The target was a type I restriction modification DNA specificity domain-containing protein from Clostridia.

Target sequence: MAKTIYDYWFVQFDFPDENGNPYKSSGGKMIFCKELNRNIPQNWEYTSVGNITKCLDSDRIPLSSHQREEMKGTIPYYGATGIMDYVNRPIFSGDFVLLAEDGSVMDDNGNPILQRISGDVWINNHTHVLQPVNGYSCRLLYLLLKNIPVSMIKTGSIQLKINQANLNSYNILNIPKEIRTQFINQIEPMDTKIIQLQKENNILVQTRDWLLPILMNGQATIED

Starting minibinder sequence: LNFPQPASAEEFRKLFFEIQKEAKKAREKGKDNKKLIKRMILEFLKQVEDHFDYAGKVIKALE

Folding the sequences together gives this model.
């Protein structure tokens, strides 16, 4: 749903104009933007990923399996493609977009591997840690980044990496403030529901993983 | 045992707390209720897996 609305507004450019009508379908003027290699609304511009993101990579801390065994808890420990483990304290608190830096950097469609995360977390050094700036939201940033072909920002040939320089310099659509605010307000309930379900799933995964050994070993003891 | 289908993490916590309460009660009475507790844990895990399926479908629809 959020992606479908994004595609309608920012791929088809039928976001509501000043009269509430679909911009392009109502005869809104379009111009070719060379830097984006696509037609965009007249008077719209491009920007770079670096201009709309804050990069928090310097705060990442990798932990070995042995270190995590000494730090077991309920706080998600994130790697490039998902939660790897659970630890007893966070190094980040808030809302973030993760973009895989190395290892597996590309999905089946040639796009970045992204994670929209929230709350108290620990993040290793195999994923970029991003926050939106300039009135962009995490979900809008996620949707903008999802459309980037990894071939345009990667380095290496056998072991692919997405470095900060290539990511930050990549040109993307600069959505005017009024239009991006309207879009964010429309999709925010969807982002909230997605985050809620992800957090509930994380709790339930930990509960399942705690219960399975008890059941399999015939240990029917459950302590407070 | 028939547990209500939980709709939130808080409801799953309450359900898990009821399982813990029943397990503690059985131990305090010195009864071997391993079969009952195993069945309660299996039912809880089934509801957890049903919730993963629900959540996966909703997330896919919304994102």
């Amino acid at each position: 749903m959020a992606k479908t609305i994004y595609d309608y507004w920012f791929v088809q450019f039928d976001f509501p104009d000043e009269n509430g009508n679909p911009y392009k379908s109502s005869g809104g003027k379009m111009i070719f933007c060379k830097e984006l290699n696509r037609n965009i609304p007249q008077n719209w511009e491009y920007t770079s990923v670096g201009n709309i993101t804050k990069c928090l990579d310097s705060d990442r801390i990798p932990l070995s399996s042995h270190q995590r065994e000494e730090m077991k808890g309920t706080i998600p420990y994130y790697g490039a493609t998902g939660i790897m483990d659970y630890v007893n304290r966070p190094i980040f608190s808030g809302d973030f977009v993760l973009l895989a830096e190395d290892g597996s950097v590309m999905d089946d469609n040639g796009n970045p591997i992204l994670q929209r995360i929230s709350g108290d977390v620990w993040i290793n050094n195999h994923t970029h840690v991003l926050q939106p700036v300039n009135g962009y939201s995490c979900r809008l940033l996620y949707l903008l980044l999802k459309n980037i072909p990894v071939s345009m920002i990667k380095t290496g040939s056998i072991q692919l990496k997405i470095n900060q320089a290539n990511l930050n310099s990549y040109n993307i659509l600069n959505i005017p403030k009024e239009i991006r605010t309207q879009f964010i307000n429309q999709i925010e309930p969807m982002d909230t529901k997605i985050i809620q379900l992800q957090k509930e799933n994380n709790i339930l995964v930990q509960t399942r993983d705690w219960l399975l050994p008890i059941l399999m070993n015939g240990q029917a003891t459950i302590e407070d | 045992l028939n547990f209500p289908q939980p709709a939130s993490a808080e409801e799953f916590r309450k359900l898990f707390f009821e399982i813990q309460k029943e397990a503690k009660k059985a131990r305090e009475k010195g009864k071997d209720n391993k079969k009952l507790i195993k069945r309660m844990i299996l039912e809880f895990l089934k509801q957890v897996e049903d919730h993963f399926d629900y959540a996966g479908k909703v997330i896919k629809a919304l994102e």

All structures and binding effects were computed rather than measured, so experiments might show otherwise.

The first design, with phenylalanine in place of Lys38 and valine in place of Leu62, both in the binder's second helix, ranked far lower than the start. Phe38 kept the contact with target Leu215 and added Ile222. Val62 still lay against target Met190 and Ile194 and gained a backbone hydrogen bond to Met1, but lost Lys193. The shorter, β-branched valine may have suited this helical site poorly, although neither swap was isolated. The starting sequence remained the template, the best design so far and the basis for further swaps.

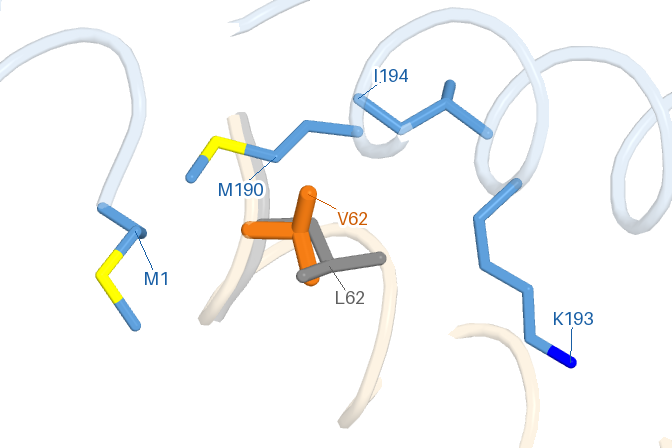
Valine (orange) in place of Leu62 (gray) is shown with target Met1, Met190, Lys193 and Ile194 (blue). The close-ups each come from a single predicted structure, whose polar contacts are dashed; the text goes by what most predictions agree on, which may be fewer bonds.

With tryptophan in place of Ile59 and leucine in place of Glu63, predicted affinity fell sharply. Ile59, in the second helix, had rested on target Ile194 and Leu197, while the terminal Glu63 had made a backbone hydrogen bond to target Met1. The variant could not be placed reliably on the target, so its contacts offered no explanation. Crowding by the large indole ring was one possibility, and both swaps were dropped.

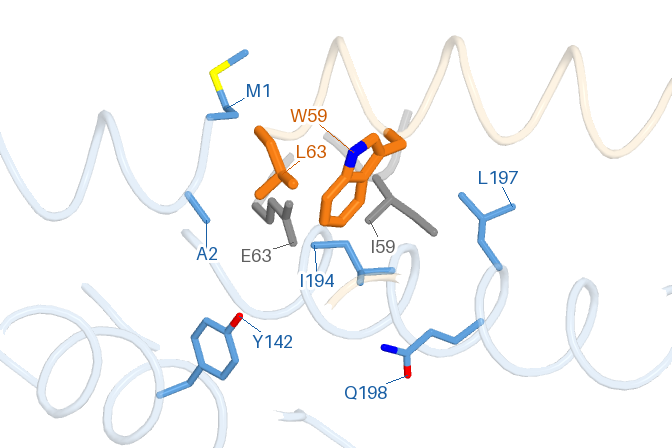
Tryptophan in place of Ile59 and leucine in place of Glu63 are shown with target Met1, Ile194 and Leu197.

A design with phenylalanine in place of both Ala9 and His51 ranked higher. In the first helix, Ala9 had reached only target Glu200, whereas Phe9 also covered Ile203 and Leu204. In the second, Phe51 kept histidine's contact with target Leu204 and added Glu200. The two rings probably buried more of this largely nonpolar patch, including the carbon portion of the glutamate, though their separate shares were unknown. This design became the template.

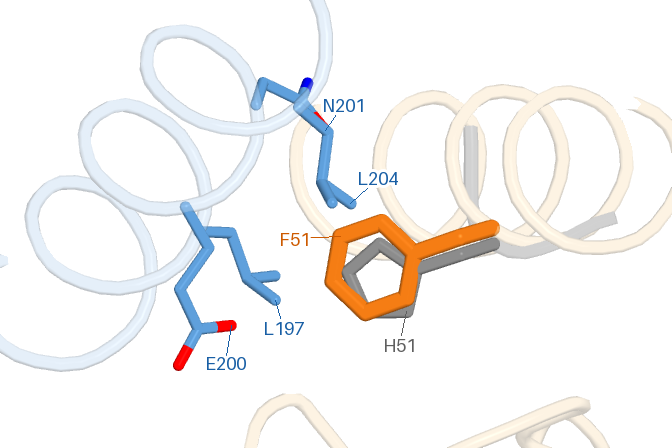
Phenylalanine in place of His51 is shown with target Leu197, Glu200, Asn201 and Leu204.

Isoleucine in place of Ala23, in the first helix, was expected to help. The alanine had no consistent target contact in the template, but isoleucine reached the ring of target Trp210. Binder Ile41 also gained a contact with target Ile214. The larger aliphatic side chain seemed to fill a gap beside a hydrophobic surface, and it was carried forward.

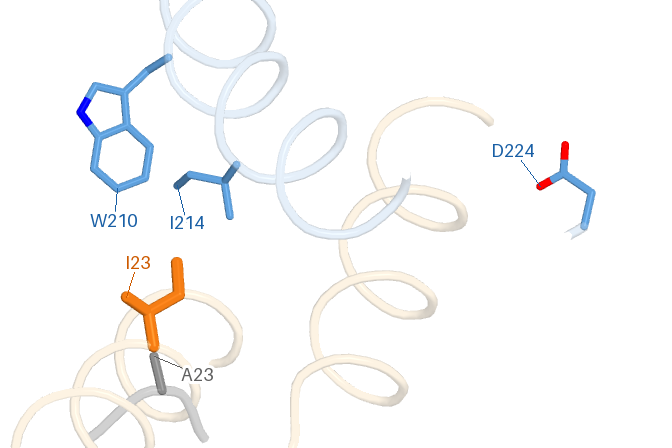
Isoleucine in place of Ala23 is shown with target Trp210, Ile214 and Asp224.

Predicted affinity fell with histidine in place of Phe52. From the second helix, phenylalanine had spanned target Asn201, Leu204 and Val205, whereas histidine only grazed Asn201. The smaller, more polar ring probably left the two aliphatic residues less well covered, a loss that a new contact between binder Phe51 and target Asn201 did not offset. The template kept Phe52.

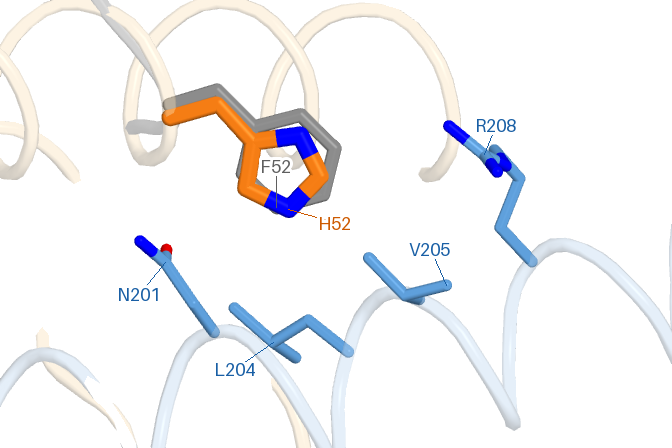
Histidine in place of Phe52 is shown with target Asn201, Leu204 and Val205.

Combining methionine in place of Ile37 with histidine in place of Phe52 also gave a design that ranked lower than the template. Met37, in the second helix, settled against target Ile214, which isoleucine had only brushed. His52 this time formed a hydrogen bond to target Asn201 but again missed Leu204 and Val205. Neither gain appeared to replace the lost hydrophobic packing, and neither swap was kept.

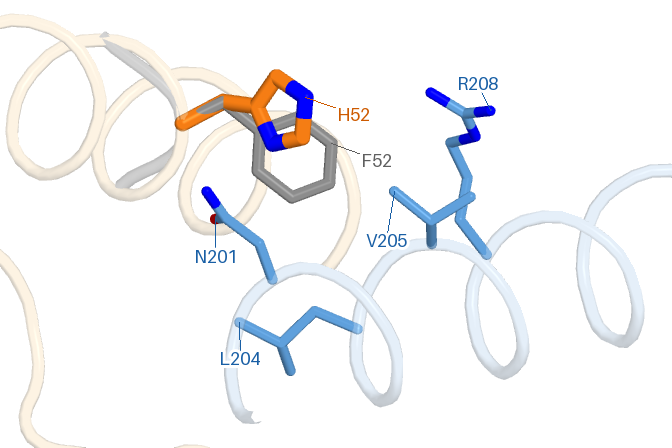
Histidine in place of Phe52 is shown with target Asn201, Leu204, Val205 and Arg208.

Methionine in place of Glu63 left predicted affinity about the same. The backbone hydrogen bond moved from target Met1 to Lys3, and the new side chain lay against target Tyr142 and Ile194. Contacts made by a chain end may be too mobile to add much. The template was unchanged.

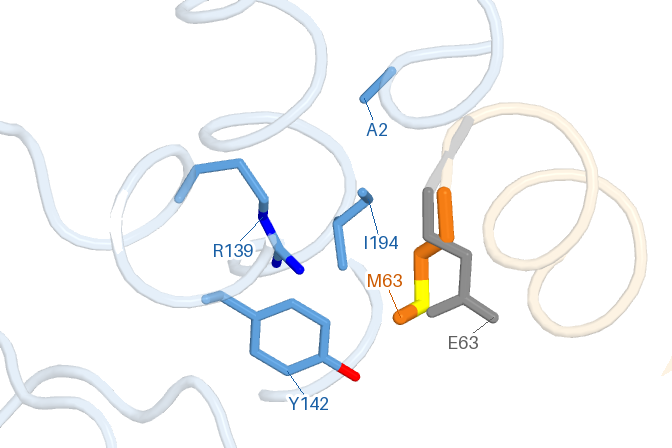
Methionine in place of Glu63 is shown with target Ala2, Arg139, Tyr142 and Ile194.

The design with isoleucine in place of Lys38 ranked about level with the template. Isoleucine retained target Leu215 and added Gly218 and Ile222, without evident benefit. The methylene groups of lysine may already have supplied the useful packing here, and Lys38 stayed.

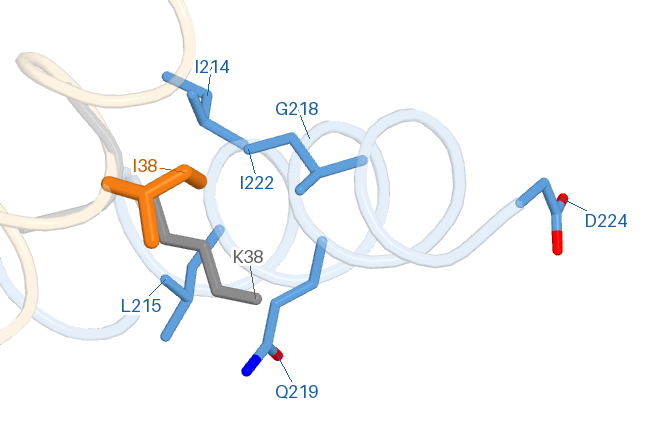
Isoleucine in place of Lys38 is shown with target Leu215, Gly218 and Ile222.

Valine in place of Lys38, together with phenylalanine in place of Ile41, was expected to hurt. Val38 still met target Leu215. One helical turn away, Phe41 kept target Leu211 and Leu215 but traded Ile214 for Leu212. Elsewhere, binder Ile23 lost target Trp210, and binder Leu42 lost target Leu215. The bulky ring may have pushed neighboring side chains off their partners, although valine could also have contributed. Both swaps were discarded.

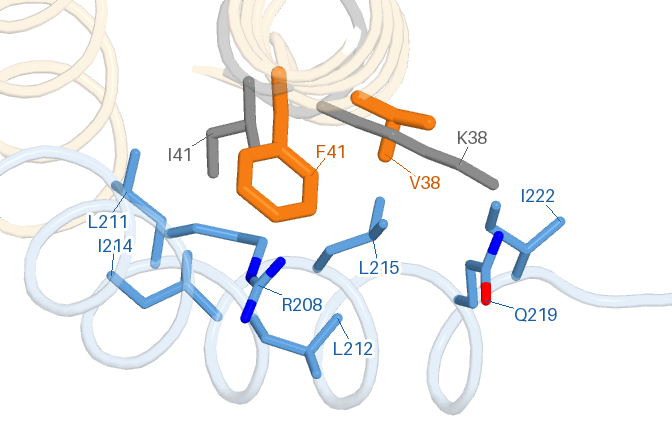
Valine in place of Lys38 and phenylalanine in place of Ile41 are shown with target Leu211, Leu212, Ile214 and Leu215.

Tyrosine in place of Leu62 was expected neither to help nor to hurt. It preserved leucine's contacts with target Met190, Lys193 and Ile194 and the backbone hydrogen bond to Ala2, while binder Glu63 gained its own backbone bond to target Ala2. Alongside the earlier valine design, this suggested that reach mattered more here than exact shape. The template retained leucine.

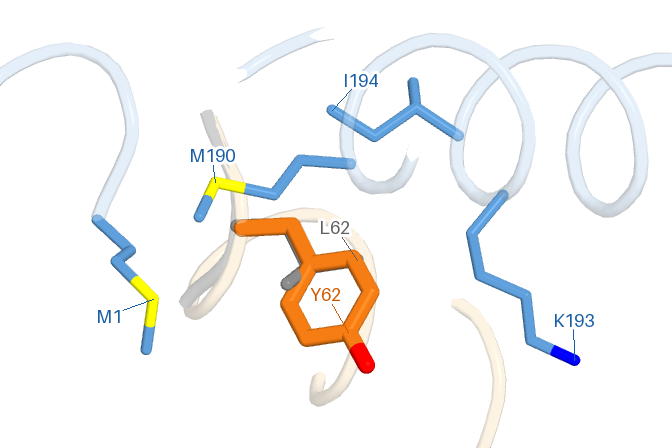
Tyrosine in place of Leu62 is shown with target Met190, Lys193 and Ile194.

With isoleucine in place of Phe12 and methionine in place of Arg13, both in the first helix, predicted affinity rose. Ile12 met target Leu204, as phenylalanine had. Arg13 had lacked a stable partner, whereas Met13 lay across target Ile203 and Thr207. Binder Gln20 and Leu45 gained contacts with target Trp210 and Leu212, respectively, although binder Glu10 came near the like-charged target Glu200. Wider nonpolar coverage plausibly outweighed any repulsion, but neither swap could be credited alone. Both entered the template.

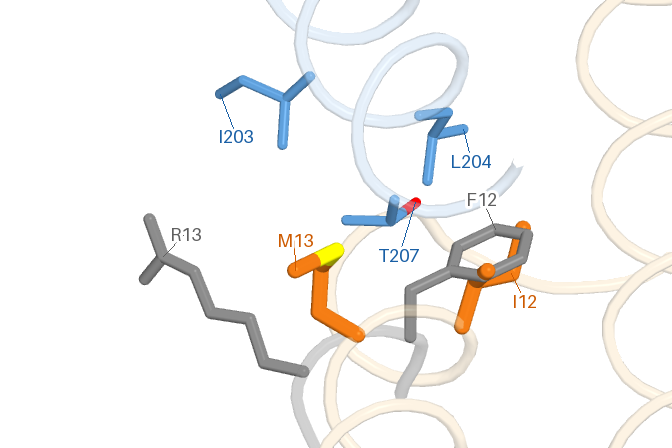
Isoleucine in place of Phe12 and methionine in place of Arg13 are shown with target Ile203, Leu204 and Thr207.

A design carrying serine in place of Phe16 and aspartate in place of Tyr54 ranked about the same as the new template. Phe16, in the first helix, had covered target Thr207, Trp210 and Leu211, while serine only skimmed Thr207. Asp54, in the second, lost tyrosine's marginal contacts with target Lys193 and Leu197. Binder Met13 also lost target Thr207, and binder Ile41 lost target Leu211. The contacts did not explain why so much lost packing was tolerated, and the swaps were not adopted.

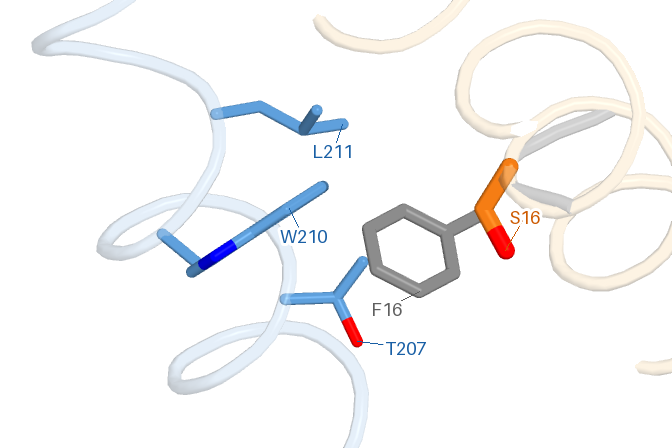
Serine in place of Phe16 is shown with target Thr207, Trp210 and Leu211.

Predicted affinity held steady with valine in place of Lys31. Neither side chain engaged the target consistently from this binder loop, which probably explained the indifference. Lysine was retained.

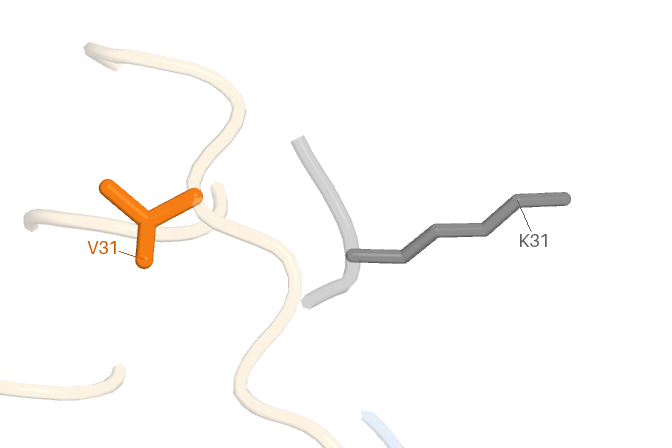
Valine in place of Lys31 is shown with the old binder overlaid on the new pose and no target residue near enough to draw.

Phenylalanine in place of Leu1 made no appreciable difference to the ranking. Both residues touched target Met1 from the binder's N terminus, so one hydrophobic group apparently stood in for another. A new hydrogen bond from binder Arg27 to the backbone of target Ile222 brought no evident gain, and the template stood.

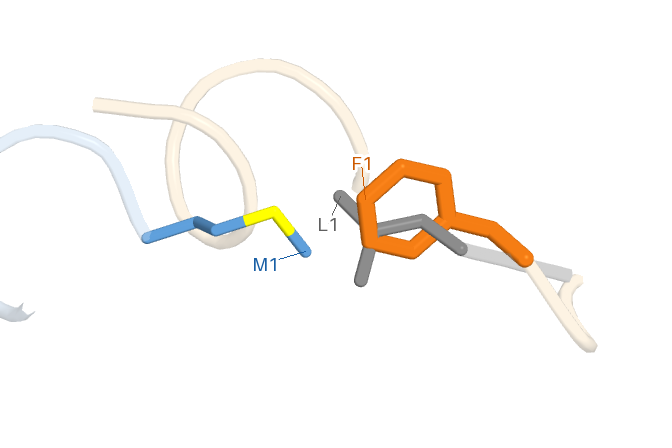
Phenylalanine in place of binder Leu1 is shown with target Met1.

With tryptophan in place of Gln20, predicted affinity was essentially unchanged. This first-helix position exchanged target Trp210 for Ile222, and binder Met13 lost target Thr207. The larger ring seemed to relocate packing without extending it, and it was not carried forward.

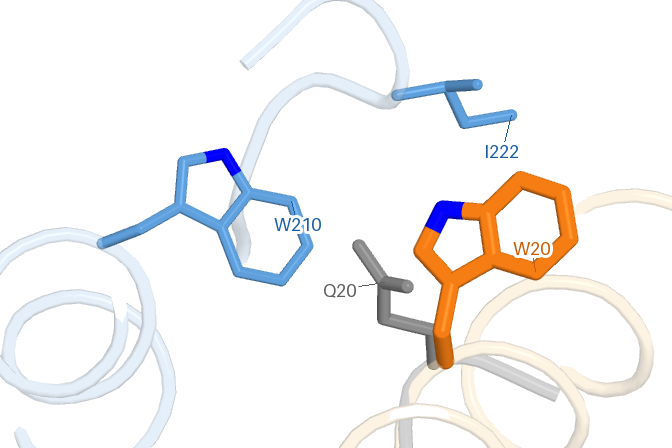
Tryptophan in place of Gln20 is shown with target Trp210 and Ile222.

The best design overall combined Phe9, Ile12, Met13, Ile23 and Phe51. It ranked far higher than the start, and its interface was predicted with confidence.

Final sequence: LNFPQPASFEEIMKLFFEIQKEIKKAREKGKDNKKLIKRMILEFLKQVEDFFDYAGKVIKALE

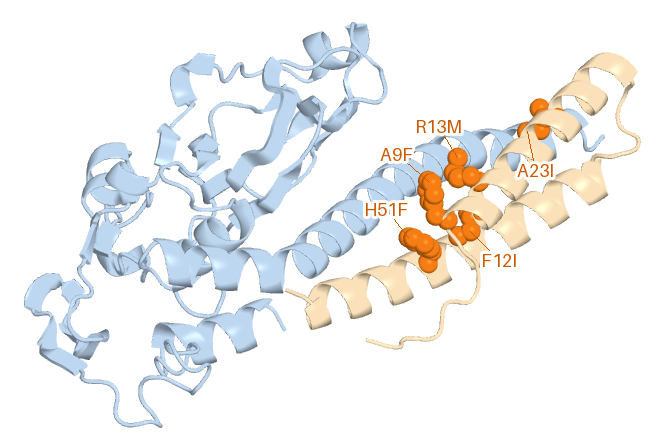
The final complex is shown with the target in pale blue, the binder in pale orange and the side chains that differ from the start as orange spheres.

Overall, the predictions favored two binder helices laying nonpolar side chains along the target's helical surface from Met190 to Leu215. Around target Glu200 to Thr207, they favored phenylalanines at binder positions 9 and 51 as a pair, Ile12 with Met13 as another, and phenylalanine at 52. Beside target Trp210 and Ile214, they preferred isoleucine to alanine at binder position 23. Leucine or tyrosine served at position 62. Binder Phe44, Leu45 and Val48 lined the center of the interface but were never varied, while Phe16 appeared replaceable despite its contacts.

The predictions disfavored histidine at binder position 52, even when it formed a hydrogen bond. On the less certain evidence of paired swaps, they also disfavored large aromatics in place of Ile41 or Ile59, and valine in place of Leu62. Single hydrophobic swaps at the binder's termini, in its loop or at positions 20 and 38 offered no predicted advantage.